Nanobody design against an Enterococcus fibronectin type III-like domain-containing protein

Target sequence: MSYTTFSMSPISIKEKGKNCLKVTTTVSNKGSRDGYEVVQLYIGAQYGRYIRPTKDLVAYKKVFVKSGDSVTVSFELTNKDFKYYDEEFNEIIDDGAYWIMVGNDSSQALTNKEEIEVRINE

Starting nanobody, numbered sequentially like the target: QVQLVESGGGLVQAGGSLRLSCAASGIKIKHWNMAWYRQDPGKQRALVARIETDGDIEYDDSVKGRFTISRDNAKNTVHLQMNSLKPEDTAVYYCNARALLSDRDYWGQGTQVTVSS

Predicted starting complex, target first:
């Protein structure tokens, strides 16, 4: 539990080379105490050929932020982060829209999201 | 099916202006890297301008300050405003779309721009 107040910037998503997305946010300590914030990255497929979770935690980072300061936090996603399994246990990726979401818990992340489209299949 | 259709080309005198449009179907352009390329006969297509999903824009040095790429997500169109046109800008202009996390891209059929001196 945090003893200070943090805010997060809207996320920025930028392609970095082949098959890599860099997801970035800035965490600002708006309170009067130094503290840690846990920054969590989720993905959510809007379509799936087979049963899968609607929102997956794929990464997190715990960062220390001094009172009045800001820290930039980045994550890298590759196509493996979008894989799940068909009914024959083959690894697959669905084409379609996905939410990329970042927050200090799964609920806050729903308010800090961007849509991307993945299209790798025929 | 992804389809890109260019329009707005034509014949214009040096110093004039043209506005190219690219109407997209089968994709939502706000989620794609969109670009304009141009090609002289017998040469490879060369980048003119690119607008990335996050809004970052890149121009070829030869067109900076004269050309502006923009997109209208509501109308699903990409534009290239071409000002201060030179005869060297004469080419076929192509719209390009490329998905994230993919090598796959798509091309329009092109529109001819001819700049007379």
């Amino acid at each position: 539990m945090s003893y200070t107040t943090f805010s997060m910037s809207p996320i920025s998503i930028k392609e970095k080379g082949k098959n890599c997305l860099k997801v970035t946010t800035t965490v600002s300590n708006k309170g009067s105490r130094d503290g840690y914030e846990v920054v969590q990255l989720y993905i959510g497929a809007q379509y799936g050929r087979y049963i899968r979770p609607t929102k997956d935690l794929v990464a997190y980072k715990k960062v220390f932020v001094k009172s009045g300061d800001s820290v930039t936090v980045s994550f890298e996603l590759t196509n493996k982060d979008f894989k799940y399994y068909d009914e024959e246990f083959n690894e697959i990726i669905d084409d379609g829209a996905y939410w990329i979401m970042v927050g200090n818990d799964s609920s806050q992340a729903l308010t800090n999201k961007e849509e991307i489209e993945v299209r790798i299949n025929e | 099916q992804v389809q890109l259709v260019e329009s707005g080309g034509g014949l214009v005198q040096a110093g004039g202006s043209l506005r190219l449009s690219c109407a997209a179907s089968g994709i939502k352009i706000k989620h794609w890297n969109m670009a304009w390329y141009r090609q002289d006969p017998g040469k490879q297509r060369a980048l003119v301008a690119r607008i990335e999903t996050d809004g970052d824009i890149e121009y070829d040095d030869s067109v900076k300050g004269r050309f502006t790429i923009s997109r209208d997500n509501a109308k699903n169109t990409v534009h290239l405003q071409m000002n201060s046109l030179k005869p060297e800008d004469t080419a076929v202009y192509y719209c390009n779309a490329r998905a994230l996390l993919s090598d796959r891209d798509y091309w329009g059929q092109g529109t001819q721009v001819t700049v007379s001196s």

All structures and binding effects here were computed, and none was measured.

Trial 1. The binder received H31L in CDR1 and Y106H in CDR3. H31 had packed against and hydrogen-bonded to target E115, while Y106 had grazed target R119. As a result of the pair, predicted affinity was gained, and both changes were kept. L31 lay along target E115, I116 and E117, and H106 brushed target E122. Broader packing on this strand may have outweighed the lost hydrogen bonds, but neither change was tested alone.

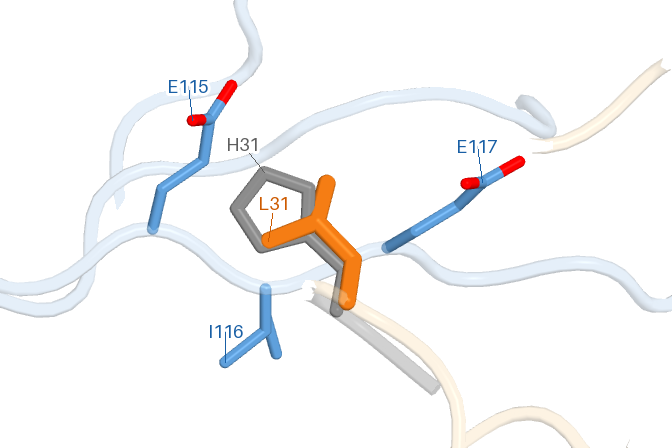
H31L beside target E115, I116 and E117, with the old side chain gray, the new one orange and target residues blue. These views use one predicted model apiece and draw its polar contacts as dashes; the text goes by what most predictions agree on, which may be fewer bonds.

Trial 2. L31V shortened the binder leucine spanning target E115 to E117. It was predicted to impair binding and was dropped. V31 reached only E115, and binder W32 lost its hydrogen bond to target E117. Valine seemed too short to cover the strand.

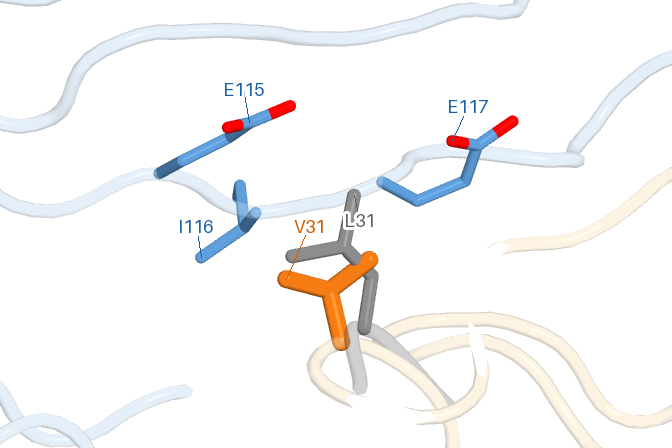
L31V with target E115, I116 and E117.

Trial 3. L100V and L101G were made together in CDR3. L100 had rested on target E15, L21 and I116, and L101 on target N19, C20, L21 and F82. The variant's predicted grip was far looser than before, and it was discarded. No reliable bound arrangement emerged. Together the leucines likely supplied a hydrophobic anchor that smaller residues could not.

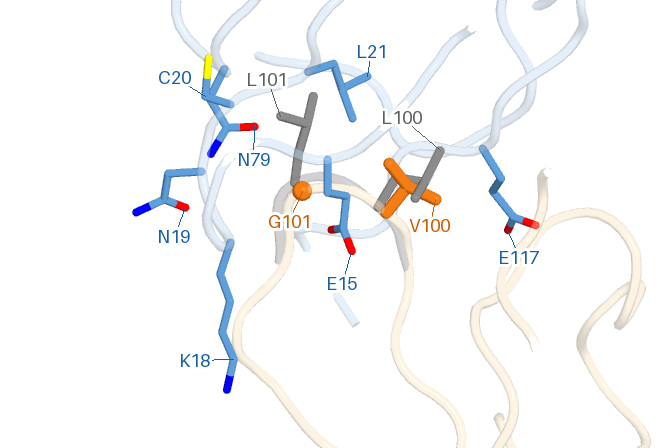
L100V and L101G laid onto the earlier design's pose, near target E15, N19, C20 and L21.

Trial 4. D105N removed a charge from a CDR3 residue with no stable target contact. With it, the binder's modelled hold was essentially unchanged, and D105 stayed. N105 also made no lasting contact. A salt bridge appeared between binder D103 and target K18, without evident benefit.

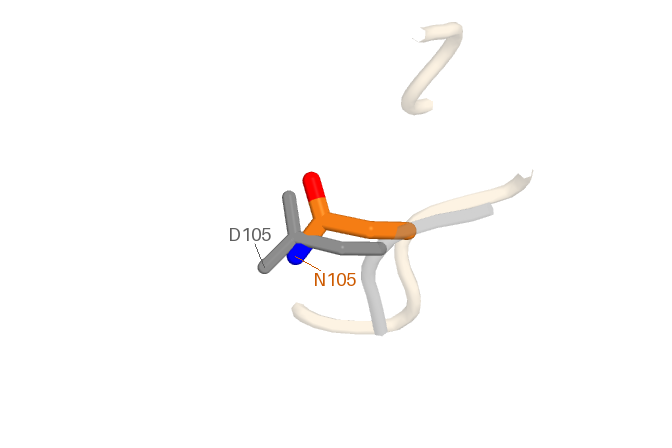
D105N, with no target residue close enough to draw.

Trial 5. I57L altered a CDR2 residue that did not engage the target. Relative to the best design so far, it gave a roughly equivalent predicted binder and was not kept. Leucine also stayed clear, so the swap presumably had little to affect.

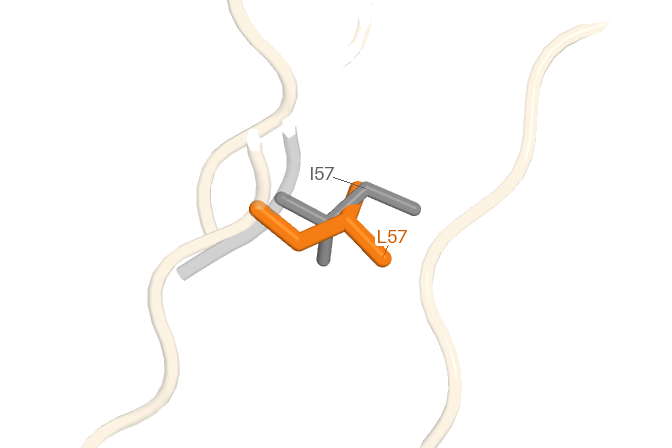
I57L, with no target residue within drawing range.

Trial 6. I27V trimmed a CDR1 residue that only skimmed target R119. Predicted affinity was neither clearly gained nor lost, and I27 remained. Valine made the same glancing contact, suggesting that the extra methyl group contributed little.

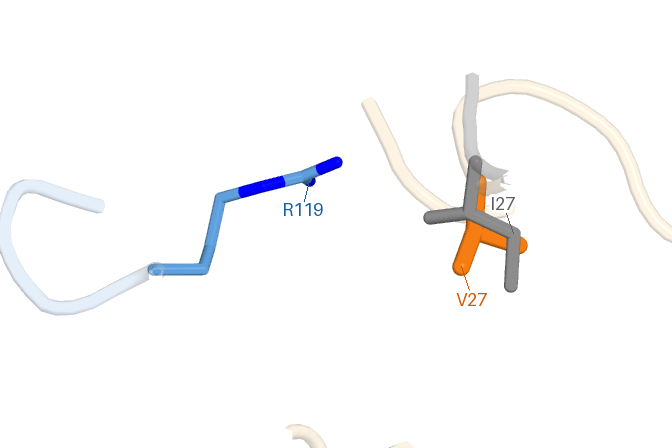
I27V beside target R119.

Trial 7. S102Y enlarged a CDR3 residue in light contact with target K18 and R119. It was predicted to weaken binding and was set aside. Y102 packed against target R119 and I120, but binder R104 lost its salt bridge to target E122. The ring may have disturbed the loop more than its packing repaid.

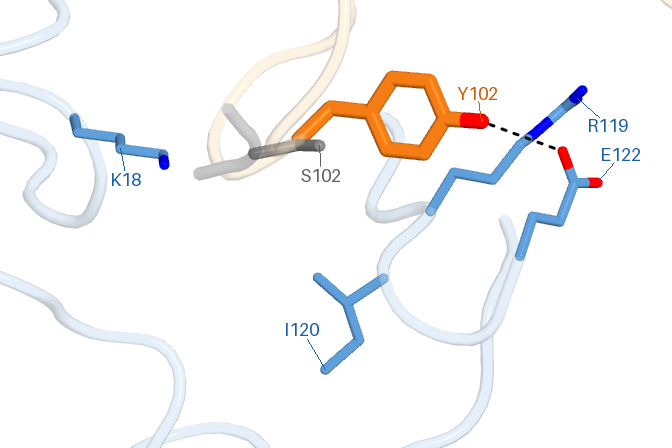
S102Y among target K18, R119, I120 and E122.

Trial 8. R98M and L100M were combined in CDR3. R98 had formed a salt bridge with target E15, close to the like-charged target K18, and L100 had contacted target E15, L21 and I116. The variant's computed grip was looser, so neither change was kept. M98 made no lasting contact, while M100 traded I116 for target I13 and bonded backbone to backbone with target E117. Binder L31 and W32 lost contacts on that strand. The missing salt bridge or the shifted packing could have been responsible.

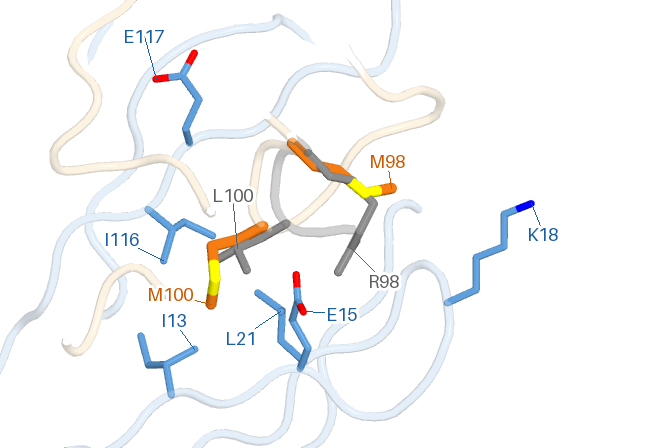
R98M and L100M with target I13, E15, K18, L21, I116 and E117.

Trial 9. L100F put a ring in place of the binder leucine lying on target E15, L21 and I116. With it, the predicted hold loosened, and leucine stayed. F100 additionally reached target I13 and K14 and made backbone hydrogen bonds to target E117 and R119. However, binder W32, N33 and R104 lost their polar links to target E117, E15 and E122, respectively. The larger side chain apparently fitted at its neighbours' expense.

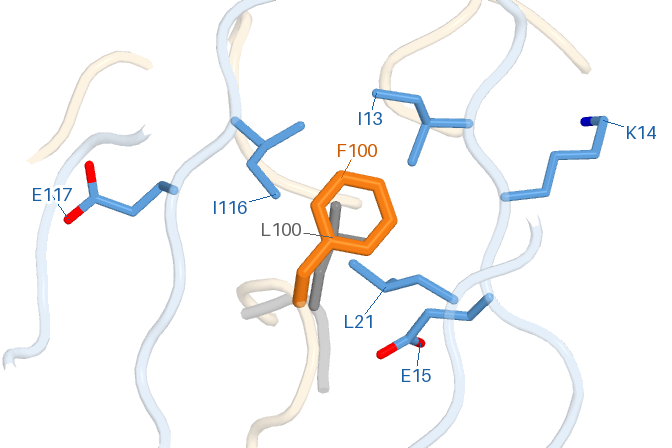
L100F with target I13, K14, E15, L21, I116 and E117.

Trial 10. L31Y and W32Y were paired in CDR1. L31 had covered target E115 to E117, while W32 had hydrogen-bonded to E117 and packed against it and target R119. Relative to the best design so far, the pair made a poorer predicted binder and was dropped. Y31 moved onto E117 and R119, and Y32 hydrogen-bonded to target E122. The loop appeared to have slid along the target, giving up its earlier fit.

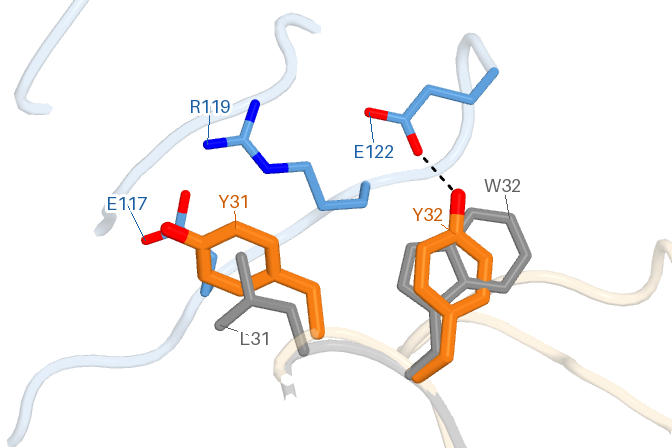
L31Y and W32Y near target E117, R119 and E122, with the old binder laid onto the new pose.

Trial 11. L31Y was tried alone, again replacing the binder leucine on target E115, I116 and E117. As a result, predicted affinity was lost, and L31 was retained. Tyrosine hydrogen-bonded to E115 and packed on both glutamates but missed I116. Histidine and valine had missed it too, so reaching this nonpolar residue may have been leucine's advantage.

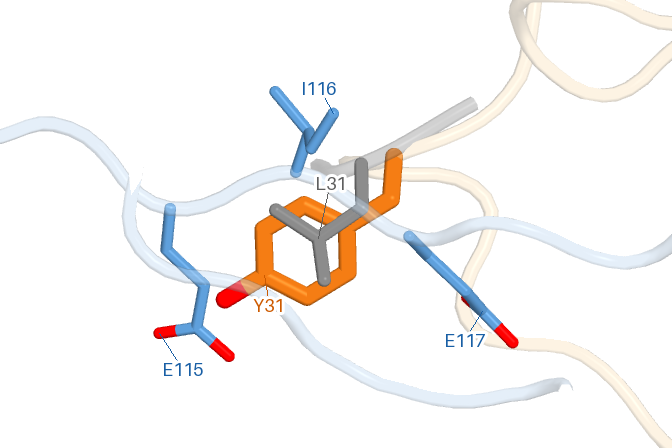
L31Y with target E115, I116 and E117.

Trial 12. K28R changed a CDR1 lysine that had no persistent target contact. It was predicted to improve binding and was carried forward. R28 formed a salt bridge with target E115. The charge was the same, so arginine's longer reach and broad guanidinium group likely made the pairing possible.

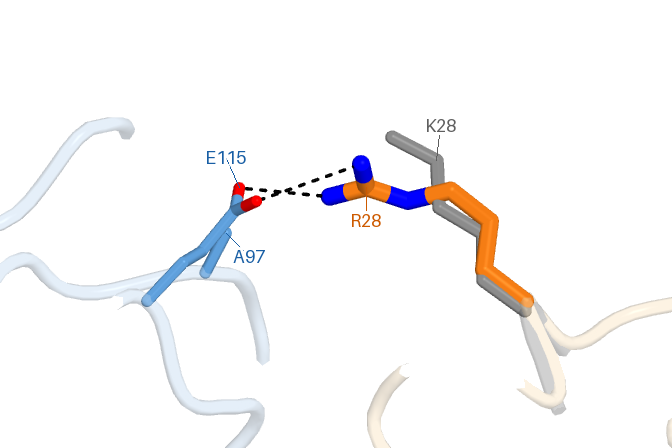
K28R near target A97 and E115.

Trial 13. The binder received R28Y and L100R. R28 had paired with target E115, and L100 had sat against target E15, L21 and I116. The variant's modelled grip was much looser, and it was discarded. Y28 made no stable contact. R100 kept leucine's partners and added target I13, but binder E52 lost its salt bridge to target K14, and binder L101 its backbone bond to E15. Lost polar links and a charge among nonpolar residues could both have contributed.

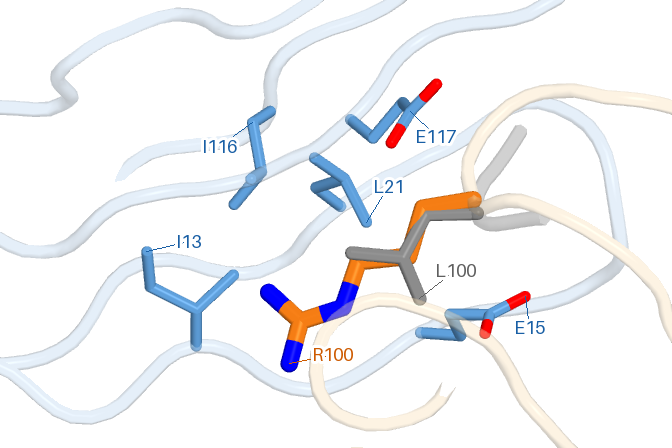
L100R with target I13, E15, L21, I116 and E117.

Trial 14. D103R reversed the charge of a CDR3 residue resting against target K18. With it, the predicted hold tightened, and the change was adopted. R103 only brushed target G17, K18 and N19, which did not explain the gain. The loop may have settled better, since binder A99 now packed on target R119, L100 formed a backbone bond with it, and L101 reached target V118. Binder G26 gave up its own bond to R119.

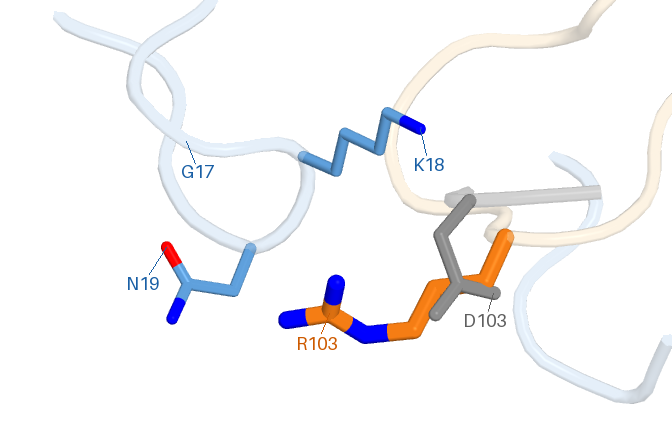
D103R beside target G17, K18 and N19.

Trial 15. R98F replaced the CDR3 arginine that paired with target E15 and leaned on target K18. Relative to the best design so far, it made a far poorer predicted binder and was rejected. F98 touched E15 but could not form a salt bridge, and binder W32 lost its bond to target E117. Pairing with E15 seemed to matter more than relieving repulsion from K18, consistent with trial 8.

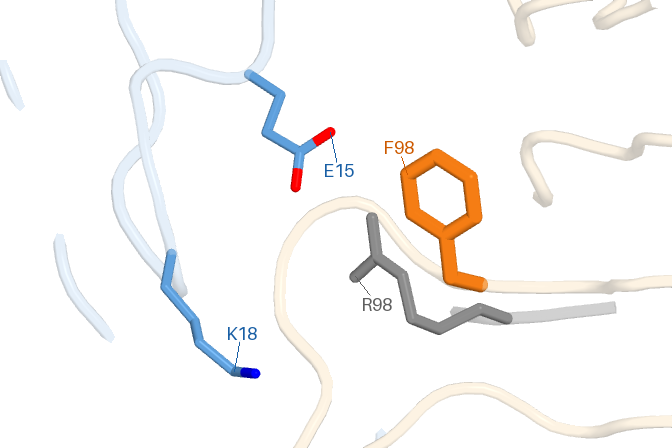
R98F with target E15 and K18.

Trial 16. I27N put a polar residue at the CDR1 position grazing target R119. Predicted affinity stayed about level, and the change was not kept. N27 made no lasting contact, again suggesting that this position contributed little.

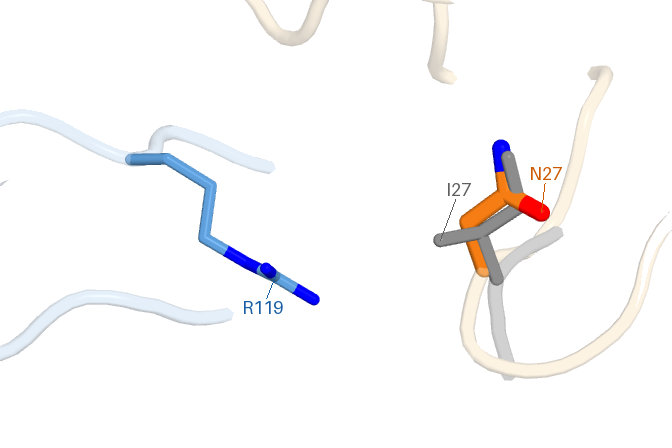
I27N near target R119.

The best design came from trial 14 and carried K28R, H31L, D103R and Y106H. It had a confidently modelled interface and was predicted to bind far better than the starting nanobody.

Final sequence: QVQLVESGGGLVQAGGSLRLSCAASGIRIKLWNMAWYRQDPGKQRALVARIETDGDIEYDDSVKGRFTISRDNAKNTVHLQMNSLKPEDTAVYYCNARALLSRRDHWGQGTQVTVSS

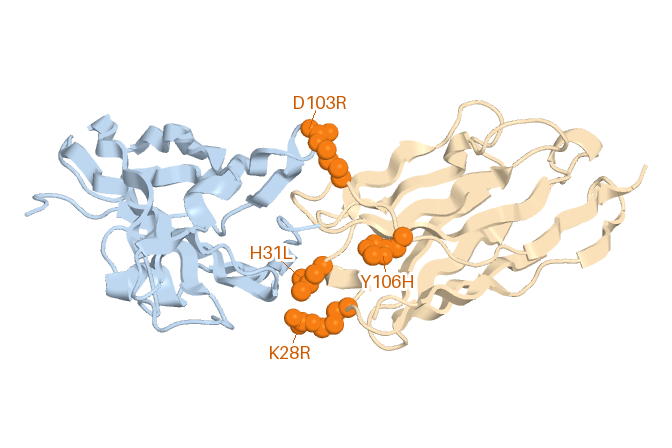
The final complex, with the target pale blue, the binder pale orange and the changed side chains as orange spheres.

The predictions favored a leucine core surrounded by charge pairs. Binder L100 and L101 covered the patch around target L21, F82 and I116, while binder L31 spanned target E115 to E117. Arginines at binder 28 and 98 met target E115 and E15. Arginine was also preferred to aspartate at binder 103, for less clear reasons. Binder E52, D54 and D56 paired with target K14, N33 bonded to target E15, and H106 to target E122, though none was tested alone.

The predictions argued against shrinking the CDR3 leucines together, placing valine or tyrosine at binder 31, or putting aromatic rings at 98, 100 or 102. Every variant that lost the bond between binder W32 and target E117 was predicted to bind worse, even when it added contacts elsewhere. Binder positions 27, 57 and 105 tolerated the changes tried but offered no gain.